Q: What chemical problem does this site pose for a binder?

A: The target, a bacterial isomerase, mixes hydrophobic side chains with charges and accessible backbone. A binder has to cover the greasy parts while giving the polar groups partners to replace the water it displaces. Every structure and effect here is computed, so the verdicts come from prediction rather than experiment.

Q: Then take this pair, with an 87-residue minibinder as the starting design.

Target: MVIIVFAQTYIDVKMNKQELKKKIKDYINFFEALDVKRLLLLGRYYHRDARFKDPFHDVEGAQNIRDVFEKIYNQTSPKIRYVHYGLSEDGVTALLRWDYMFELKSARQVISGATELTFDKDGLIVSQIDYWDPSEVVYEKVPVLRSLVRMVKRKLRS

Starting binder: MSERIKELMRKLSRQLDRLEGAEPVSREGVEEAAEIVEEILEEIEREGGGNEHMVRNIRALLKRLPSMSNEQALAVLALIYVVLNSN

The predicted pose of the binder on its target:
């Protein structure tokens, strides 16, 4: 009985692969473009009772999730870039590999990690777990790309 | 956040500024910043606000600082500052 019920329920709520890909791409596009102004739109992505967990946070509720991100974005200028993602065969779970950069006191810091997202049948996030090791954060003193951009800007002005 | 914690957070911010400006970053300066963080965690615990997950994991991270280079320790302490200031 229990196994049959779970099998039927799983089939009934599973998004197809294209639907899951669309939700992941929408999430990636939103978070790669996220700034303080766009934080108002964060709730569109989360179920009201969604859970967010990382090494320092374990919060429940879309408003509490927004509050966490708001405080972080007001202190730093974070930028996230998603490198790859993988889809679960369950139609509801994705794992996204990212690099995260933020500035504090004019120094840039870089962290690499991954996010597990679980979606409900309506495509809202019900669970987000961010996996990263705080001890591996790295100062970027003079990134090669930043130095090259500076040289190009100087030549264009001249 | 209580007035005492705000004072300690400002003290931590000033210490991190000094370390970022130093060449080289000193182990003594790193240890002083870590002591300030521990004082902040003690004050948070006295308030009893349900921050156990954060406090436990920051303490675990502080225990790893001696095995890090001074530059790595500074990066970790700056991250801890952001985390504390977000709660």
């Amino acid at each position: 009985m229990v196994i049959i019920v779970f099998a039927q329920t799983y089939i009934d709520v599973k998004m197809n692969k294209q639907e899951l890909k669309k939700k992941i791409k929408d999430y990636i596009n939103f978070f790669e473009a996220l700034d303080v102004k766009r934080l108002l739109l964060l709730g569109r992505y989360y179920h009201r009772d969604a859970r967010f967990k990382d090494p320092f946070h374990d919060v429940e509720g879309a408003q509490n999730i927004r509050d966490v991100f708001e405080k972080i974005y007001n202190q730093t200028s974070p930028k996230i870039r998603y490198v790859h993602y993988g889809l679960s065969e369950d139609g509801v779970t994705a794992l996204l590999r990212w690099d995260y950069m933020f500035e504090l006191k004019s120094a840039r810091q870089v962290i690499s990690g991954a996010t597990e997202l679980t979606f409900d049948k309506d495509g809202l996030i019900v669970s987000q777990i961010d996996y990263w090791d705080p001890s591996e954060v790295v100062y970027e003193k003079v990134p090669v790309l930043r130095s090259l951009v500076r040289m190009v800007k100087r030549k264009l002005r001249s | 956040m209580s007035e005492r914690i705000k004072e300690l957070m400002r003290k931590l911010s000033r210490q991190l500024d000094r370390l970022e400006g130093a060449e080289p970053v000193s182990r003594e300066g790193v240890e002083e910043a870590a002591e300030i963080v521990e004082e902040i965690l003690e004050e948070i615990e006295r308030e009893g606000g349900g921050n156990e997950h954060m406090v436990r994991n920051i303490r675990a991270l502080l225990k790893r600082l001696p095995s890090m280079s001074n530059e790595q320790a500074l990066a970790v302490l700056a991250l801890i500052y952001v985390v504390l200031n977000s709660n």

How do they meet?

A: The binder's helix 1 faces the target's Lys105 loop. Helix 3 lies over the target's Phe56 loop and reaches Asp133 and Ser135. Helix 4 runs from the target's Ser135 and Tyr139, past Phe102 and Leu104, to Gln75.

Q: All mutations are in the binder, each candidate built on the best design so far. What about isoleucine 58 to phenylalanine with asparagine 87 to aspartate?

A: Predicted binding is reduced. In helix 3, the new ring touches target Phe56 just as isoleucine does, adding bulk but no new partner. The terminal aspartate loses a faint contact with target His57, and binder Ser86 loses its hydrogen bond to target Gln75. The starting design stays.

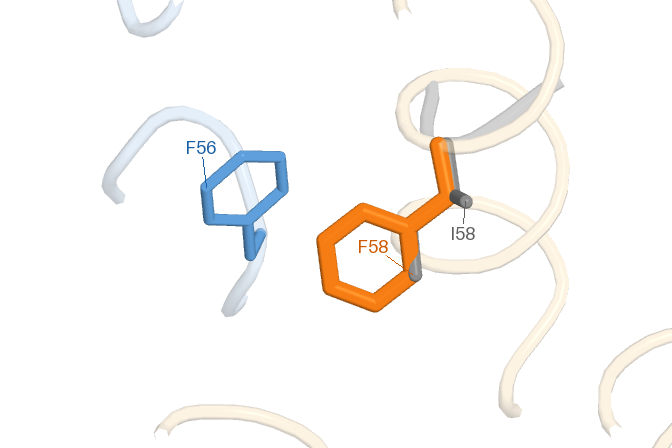
Isoleucine 58 to phenylalanine beside target Phe56, with the old side chain gray, the new one orange and target residues blue. These views use one predicted model apiece and draw its polar contacts as dashes; the discussion ignores those that don't recur across predictions.

Q: Glutamine 72 to tyrosine and leucine 79 to phenylalanine, both in helix 4?

A: This candidate is expected to be a much weaker binder. Gln72 hydrogen-bonds to the target backbone at Ser135 and Val137, whereas tyrosine keeps only the Val137 bond. Leu79 nestles among target Phe102, Trp132, Pro134 and Val137; phenylalanine gives up the last two and reaches Phe56. Either mutation could be responsible.

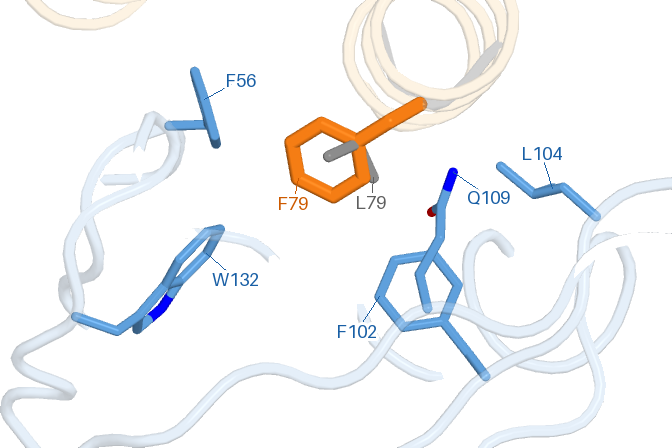
Leucine 79 to phenylalanine near target Phe56, Phe102 and Trp132, with the old binder laid onto the new pose.

Q: Histidine 53 to asparagine, again with leucine 79 to phenylalanine?

A: The pair is predicted to be very harmful. His53, in helix 3, bonds to the target backbone at Asp54 and Pro55 and lies along Pro55 through Asp58. The smaller asparagine only grazes Pro55. Phe79 again misses target Pro134 and Val137.

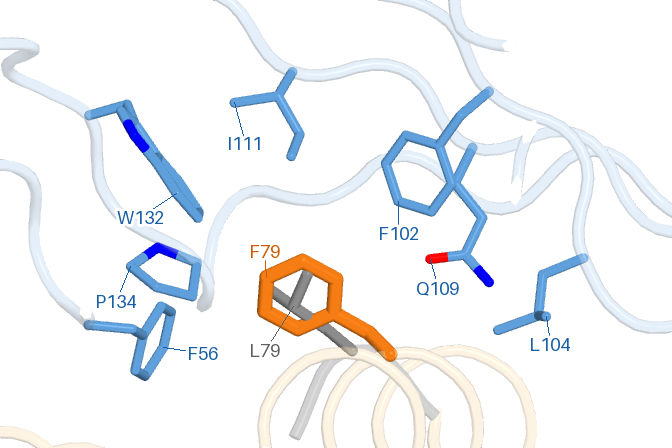
Leucine 79 to phenylalanine among target Phe56, Phe102, Trp132 and Pro134.

Q: Glutamine 72 to leucine with serine 86 to asparagine?

A: Predicted binding is sharply reduced. Leucine has no polar group, so the bonds to the target backbone at Ser135 and Val137 vanish. At the end of helix 4, Asn86 trades serine's bond to target Gln75 for contact with Lys71, and binder Val82 also loses its backbone bond to Gln75.

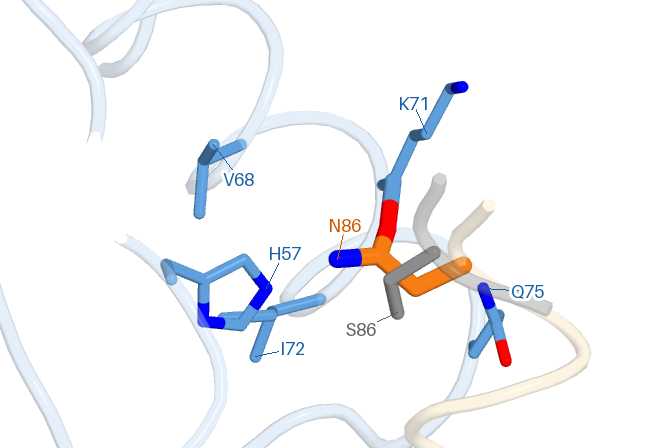
Serine 86 to asparagine near target Lys71 and Gln75.

Q: Asparagine 57 to tyrosine and asparagine 85 to phenylalanine?

A: These are expected to hurt badly. Asn57 in helix 3 bonds to the backbone of target Pro55, and Asn85 in helix 4 to target Gln75. The rings touch those residues without bonding, and binder Val82 and Ser86 lose their Gln75 bonds too. Packing apparently cannot replace this polar network.

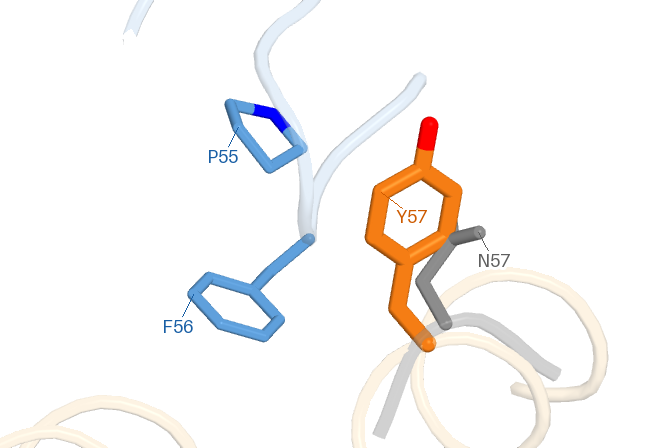
Asparagine 57 to tyrosine beside target Pro55 and Phe56.

Q: Glutamine 72 to lysine with leucine 79 to phenylalanine?

A: This is predicted to diminish binding, though less than the earlier Phe79 pairings. Lysine can donate hydrogen bonds and keeps those to the target backbone at Ser135 and Val137. Phe79 retains target Pro134 and adds Phe56 and Ile111, but still loses Val137. The preserved contacts may soften the loss.

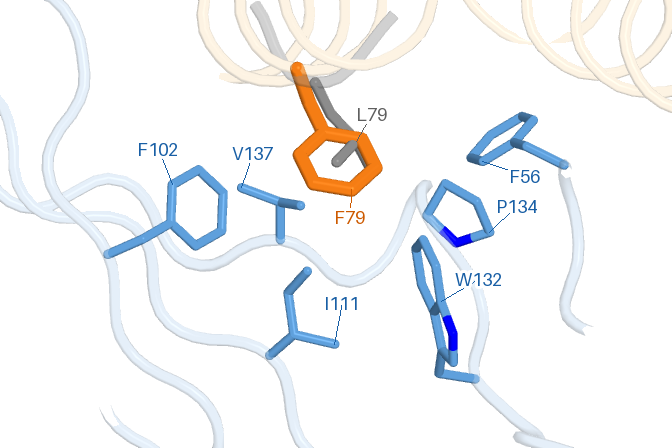
Leucine 79 to phenylalanine among target Phe56, Phe102, Ile111, Trp132 and Pro134.

Q: Leucine 61 to phenylalanine with leucine 79 to phenylalanine?

A: A much weaker binder is expected. In helix 3, Leu61 spans target Phe56, Pro134 and Ser135, and the ring drops Ser135. Phe79 loses target Pro134 and Val137, while binder Gln72 loses its Val137 bond. Rigid rings may fit poorly here, although Phe79 never appears alone.

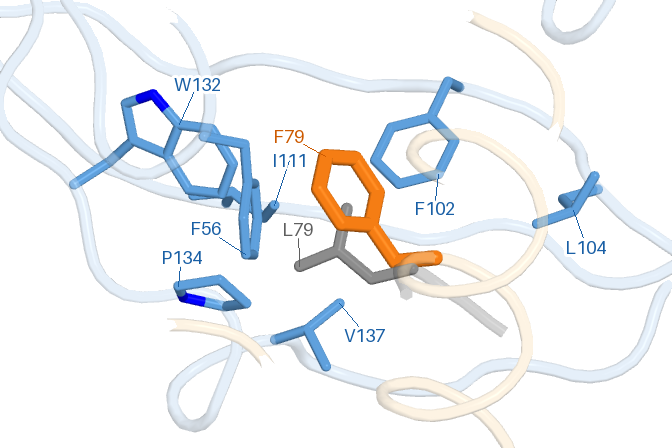
Leucine 79 to phenylalanine near target Phe56, Phe102, Pro134 and Val137.

Q: Glutamate 20 to lysine and glutamine 72 to tryptophan?

A: Together they are predicted to diminish binding greatly. Glu20 in helix 1 touches target Lys105 and bonds to Tyr139. Lysine reaches the Lys105 backbone instead, bringing like charges close. Trp72 keeps the backbone bond to target Ser135 but not Val137.

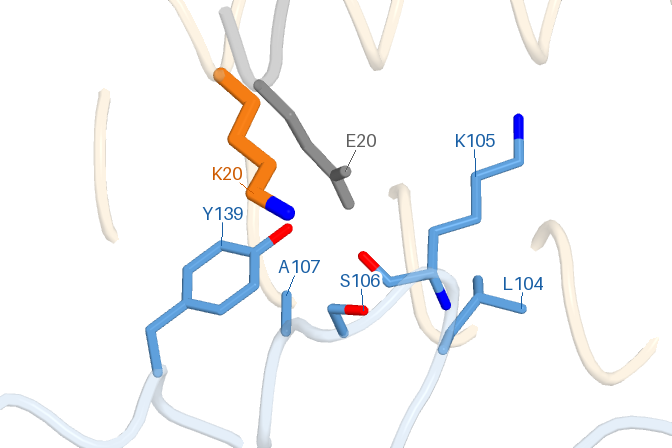
Glutamate 20 to lysine near target Lys105 and Tyr139.

Q: Methionine 68 to threonine with alanine 75 to glutamate?

A: Predicted binding is greatly reduced. Met68, in the loop before helix 4, rests on target Ser135, which the shorter threonine no longer reaches. Glu75 keeps alanine's contact with target Tyr139 and bonds to Gln109, but confining a charge there may be costly. Binder Ser86 also loses its bond to target Gln75.

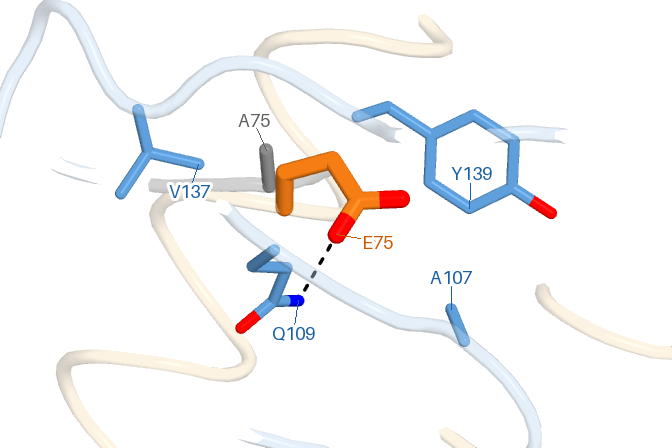
Alanine 75 to glutamate near target Gln109 and Tyr139.

Q: Glutamine 72 to tyrosine with valine 82 to isoleucine?

A: The combination is predicted to be very harmful, and the contacts do not explain why. Tyr72 bonds to the target backbone from Ser135 through Val137. Ile82, in helix 4, keeps valine's partners and adds target Phe102. Only binder Val76 loses its contact, with target Ser135.

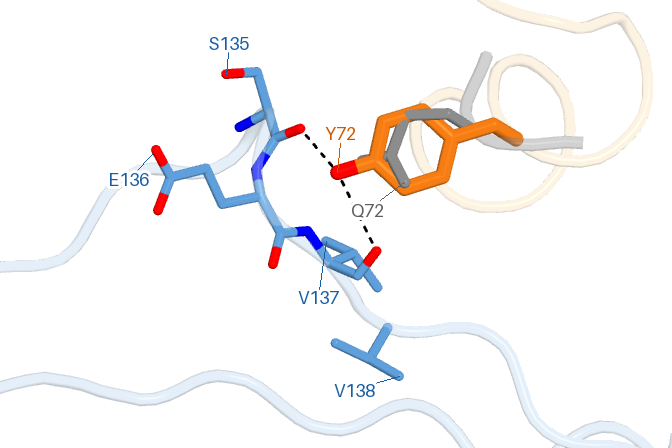
Glutamine 72 to tyrosine beside target Ser135, Glu136 and Val137.

Q: Aspartate 17 to lysine and leucine 61 to methionine?

A: These are expected to hurt. Asp17 in helix 1 forms a salt bridge with target Lys105, which another lysine cannot do. Met61 keeps all of leucine's partners, so the charge reversal is the more visible suspect, though it is not isolated.

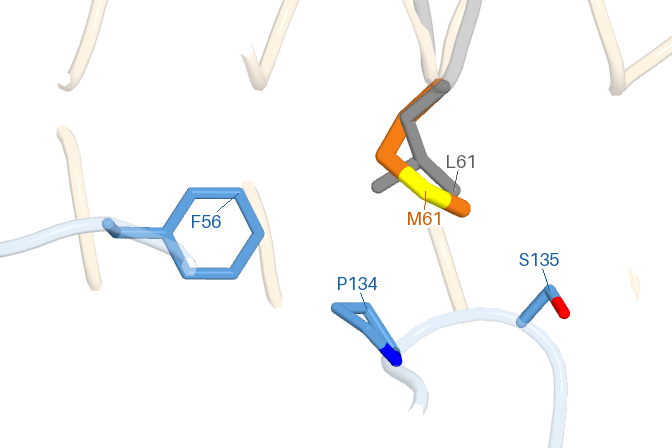
Leucine 61 to methionine among target Phe56, Pro134 and Ser135.

Q: Glutamate 71 to glutamine with leucine 74 to tyrosine?

A: Predicted binding is essentially unchanged. Both sit in helix 4, at the rim of the interface. Residue 71 only brushes the target either way. Tyr74 reaches target Tyr139 where leucine has no steady partner, but the starting design remains the best design so far.

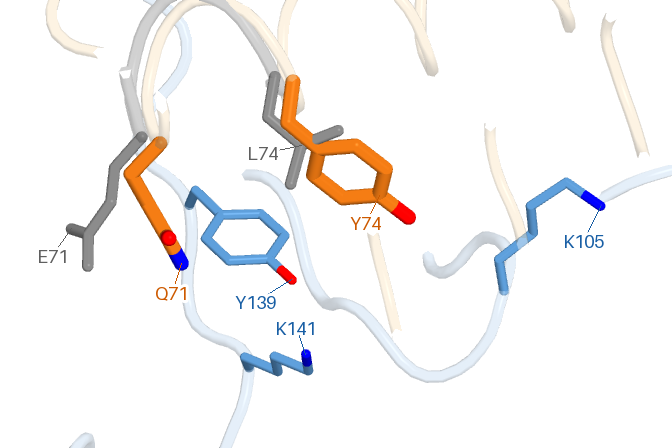
Leucine 74 to tyrosine and glutamate 71 to glutamine near target Tyr139 and Lys141.

Q: Arginine 64 to glutamate, also with leucine 74 to tyrosine?

A: This pair is predicted to be harmless, without being a gain. In helix 3, glutamate forfeits arginine's salt bridge to target Asp133 and its bond to Ser135, while Tyr74 again meets target Tyr139. The bridge may contribute little, or new contacts may offset its loss.

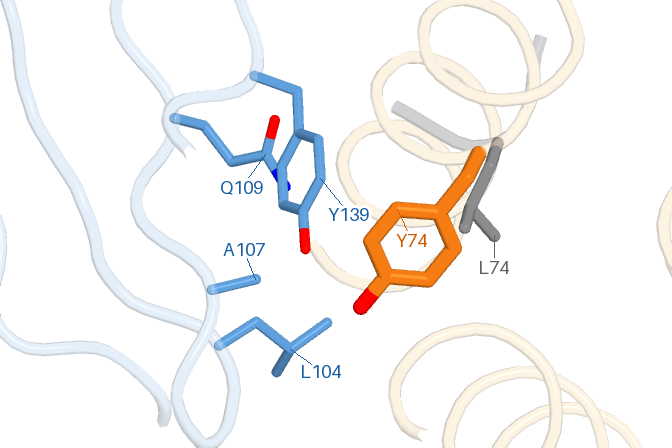
Leucine 74 to tyrosine near target Tyr139.

Q: Glutamate 20 to glutamine and alanine 78 to tryptophan?

A: These are predicted to boost binding. Ala78 in helix 4 hardly reaches the target, whereas tryptophan lies against Leu104 and Lys105. Gln20 gives up the bond to target Tyr139 and makes only light contact. The large ring plausibly fills unused space, though the mutations are not separated. Both carry forward in the new best design so far.

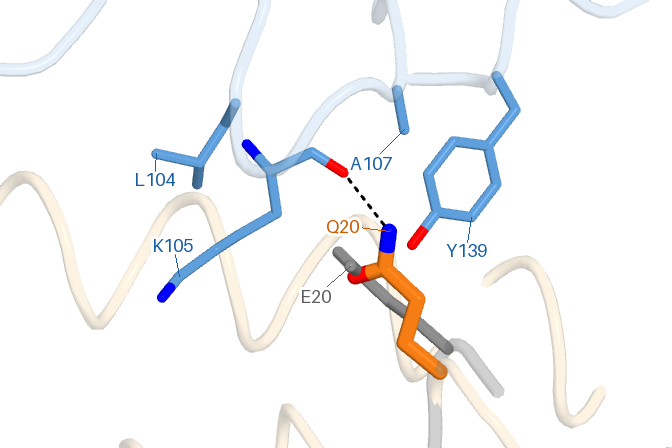
Glutamate 20 to glutamine near target Lys105, Ala107 and Tyr139.

Q: On that design, leucine 61 to methionine with serine 86 to isoleucine?

A: The candidate is expected to be a weaker binder. Met61 matches leucine's contacts, here target Pro134 and Ser135. Ile86 touches target Lys71, Ile72 and Gln75 but lacks serine's hydroxyl for bonding to Gln75, and binder Val82 loses its Gln75 bond too. Lost polar pairing is a plausible cause.

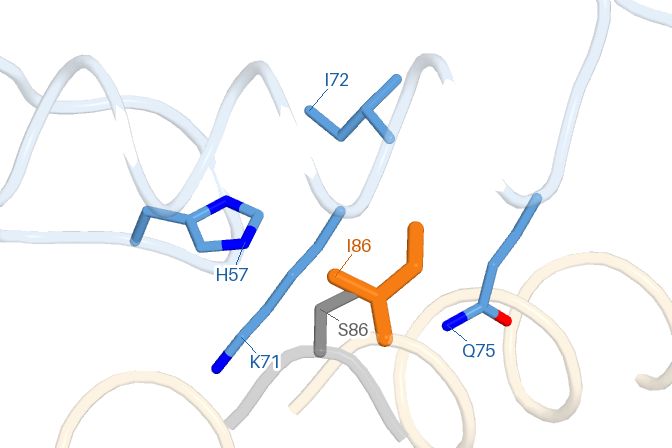
Serine 86 to isoleucine near target Lys71, Ile72 and Gln75.

Q: Serine 13 to glutamate and isoleucine 58 to valine?

A: Predicted binding is about the same. In helix 1, Ser13 now scarcely touches target Lys105, while the longer, acidic glutamate forms a salt bridge with it. Val58 still meets target Phe56. The bridge brings no net gain in this pairing, and neither mutation is kept.

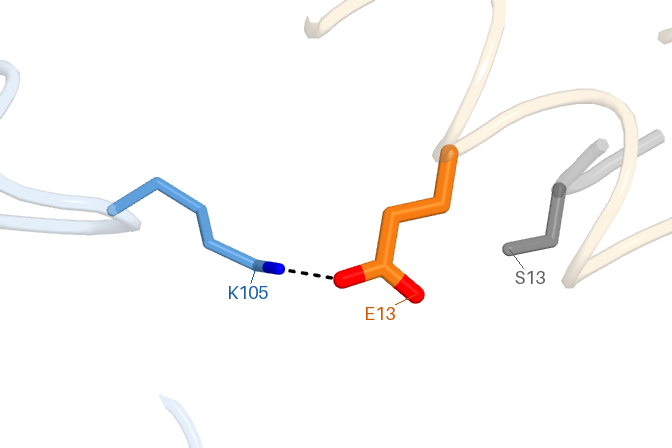
Serine 13 to glutamate beside target Lys105.

Q: Serine 13 to glutamate with valine 83 to alanine?

A: This combination is predicted to be helpful. Glu13 again pairs with target Lys105, and Ala83 in helix 4 still touches target Phe56. Binder Ser86 gains a bond to target His57, and binder Asn87 one to the Phe56 backbone, although some packing elsewhere is lost. The smaller side chain may let the helix end settle differently, but Ala83 is never tested without Glu13. Both join the best design so far.

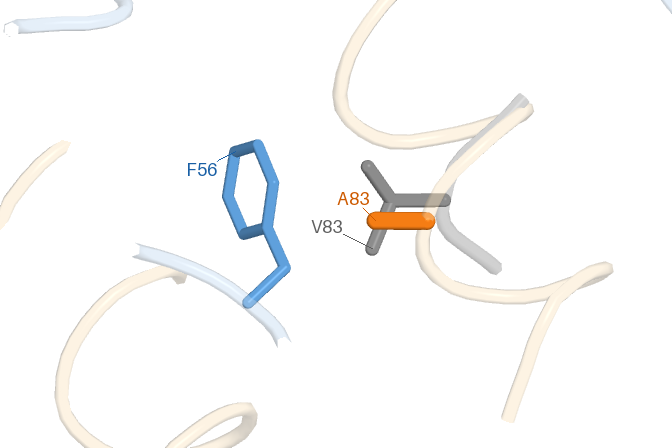
Valine 83 to alanine beside target Phe56.

Q: Histidine 53 to tyrosine with glutamine 72 to arginine?

A: These are expected to make little difference. Tyr53 still lies along the target's Phe56 loop and bonds to the Asp54 backbone, though no longer to Pro55. Arg72 extends glutamine's backbone bonding from target Ser135 to Glu136 and Val137. Each seems to preserve its predecessor's role, and neither is kept.

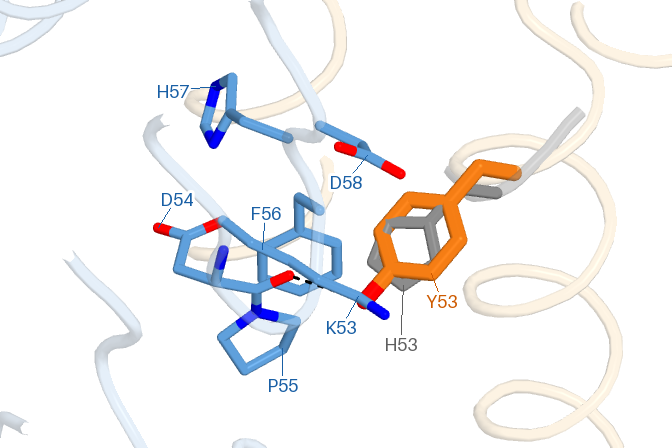
Histidine 53 to tyrosine along target Lys53 through Asp58.

Q: Which design is best overall?

A: The one carrying serine 13 to glutamate, glutamate 20 to glutamine, alanine 78 to tryptophan and valine 83 to alanine. It is predicted to bind far better than the start, with a confidently modelled interface.

Final binder: MSERIKELMRKLERQLDRLQGAEPVSREGVEEAAEIVEEILEEIEREGGGNEHMVRNIRALLKRLPSMSNEQALAVLWLIYVALNSN

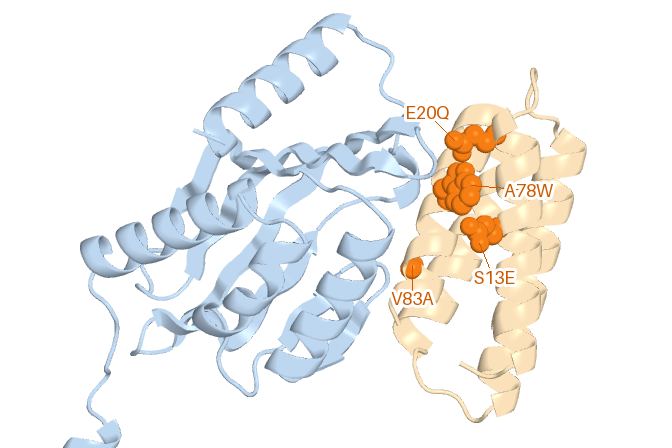
The whole final complex, with the target pale blue, the binder pale orange and side chains that differ from the start as orange spheres.

Q: What does this target want from a binder?

A: Mutations come in pairs, so single-position preferences are inferences. The predictions favor a hydrophobic center, with binder Leu61, Ile58, Leu79 and a small Ala83 covering target Phe56, Phe102, Pro134 and Val137, and Trp78 against target Leu104 and Lys105.

Around that center they favor hydrogen bonds: binder His53 and Asn57 to the backbone of the target's Phe56 loop, glutamine or perhaps arginine at binder position 72 to the backbone around target Ser135, and small polar residues at binder positions 85 and 86 near target Gln75 and His57. Acidic binder residues at 13 and 17 complement target Lys105.

They disfavor, in the pairings tried, lysine at binder positions 17 and 20, phenylalanine at 58, 61 or 79, aromatic or greasy replacements at 57, 72, 85 and 86, and shortening His53 or Met68. Bulk appears most useful where a small side chain leaves target surface uncovered, and extra contacts alone do not ensure better predicted binding.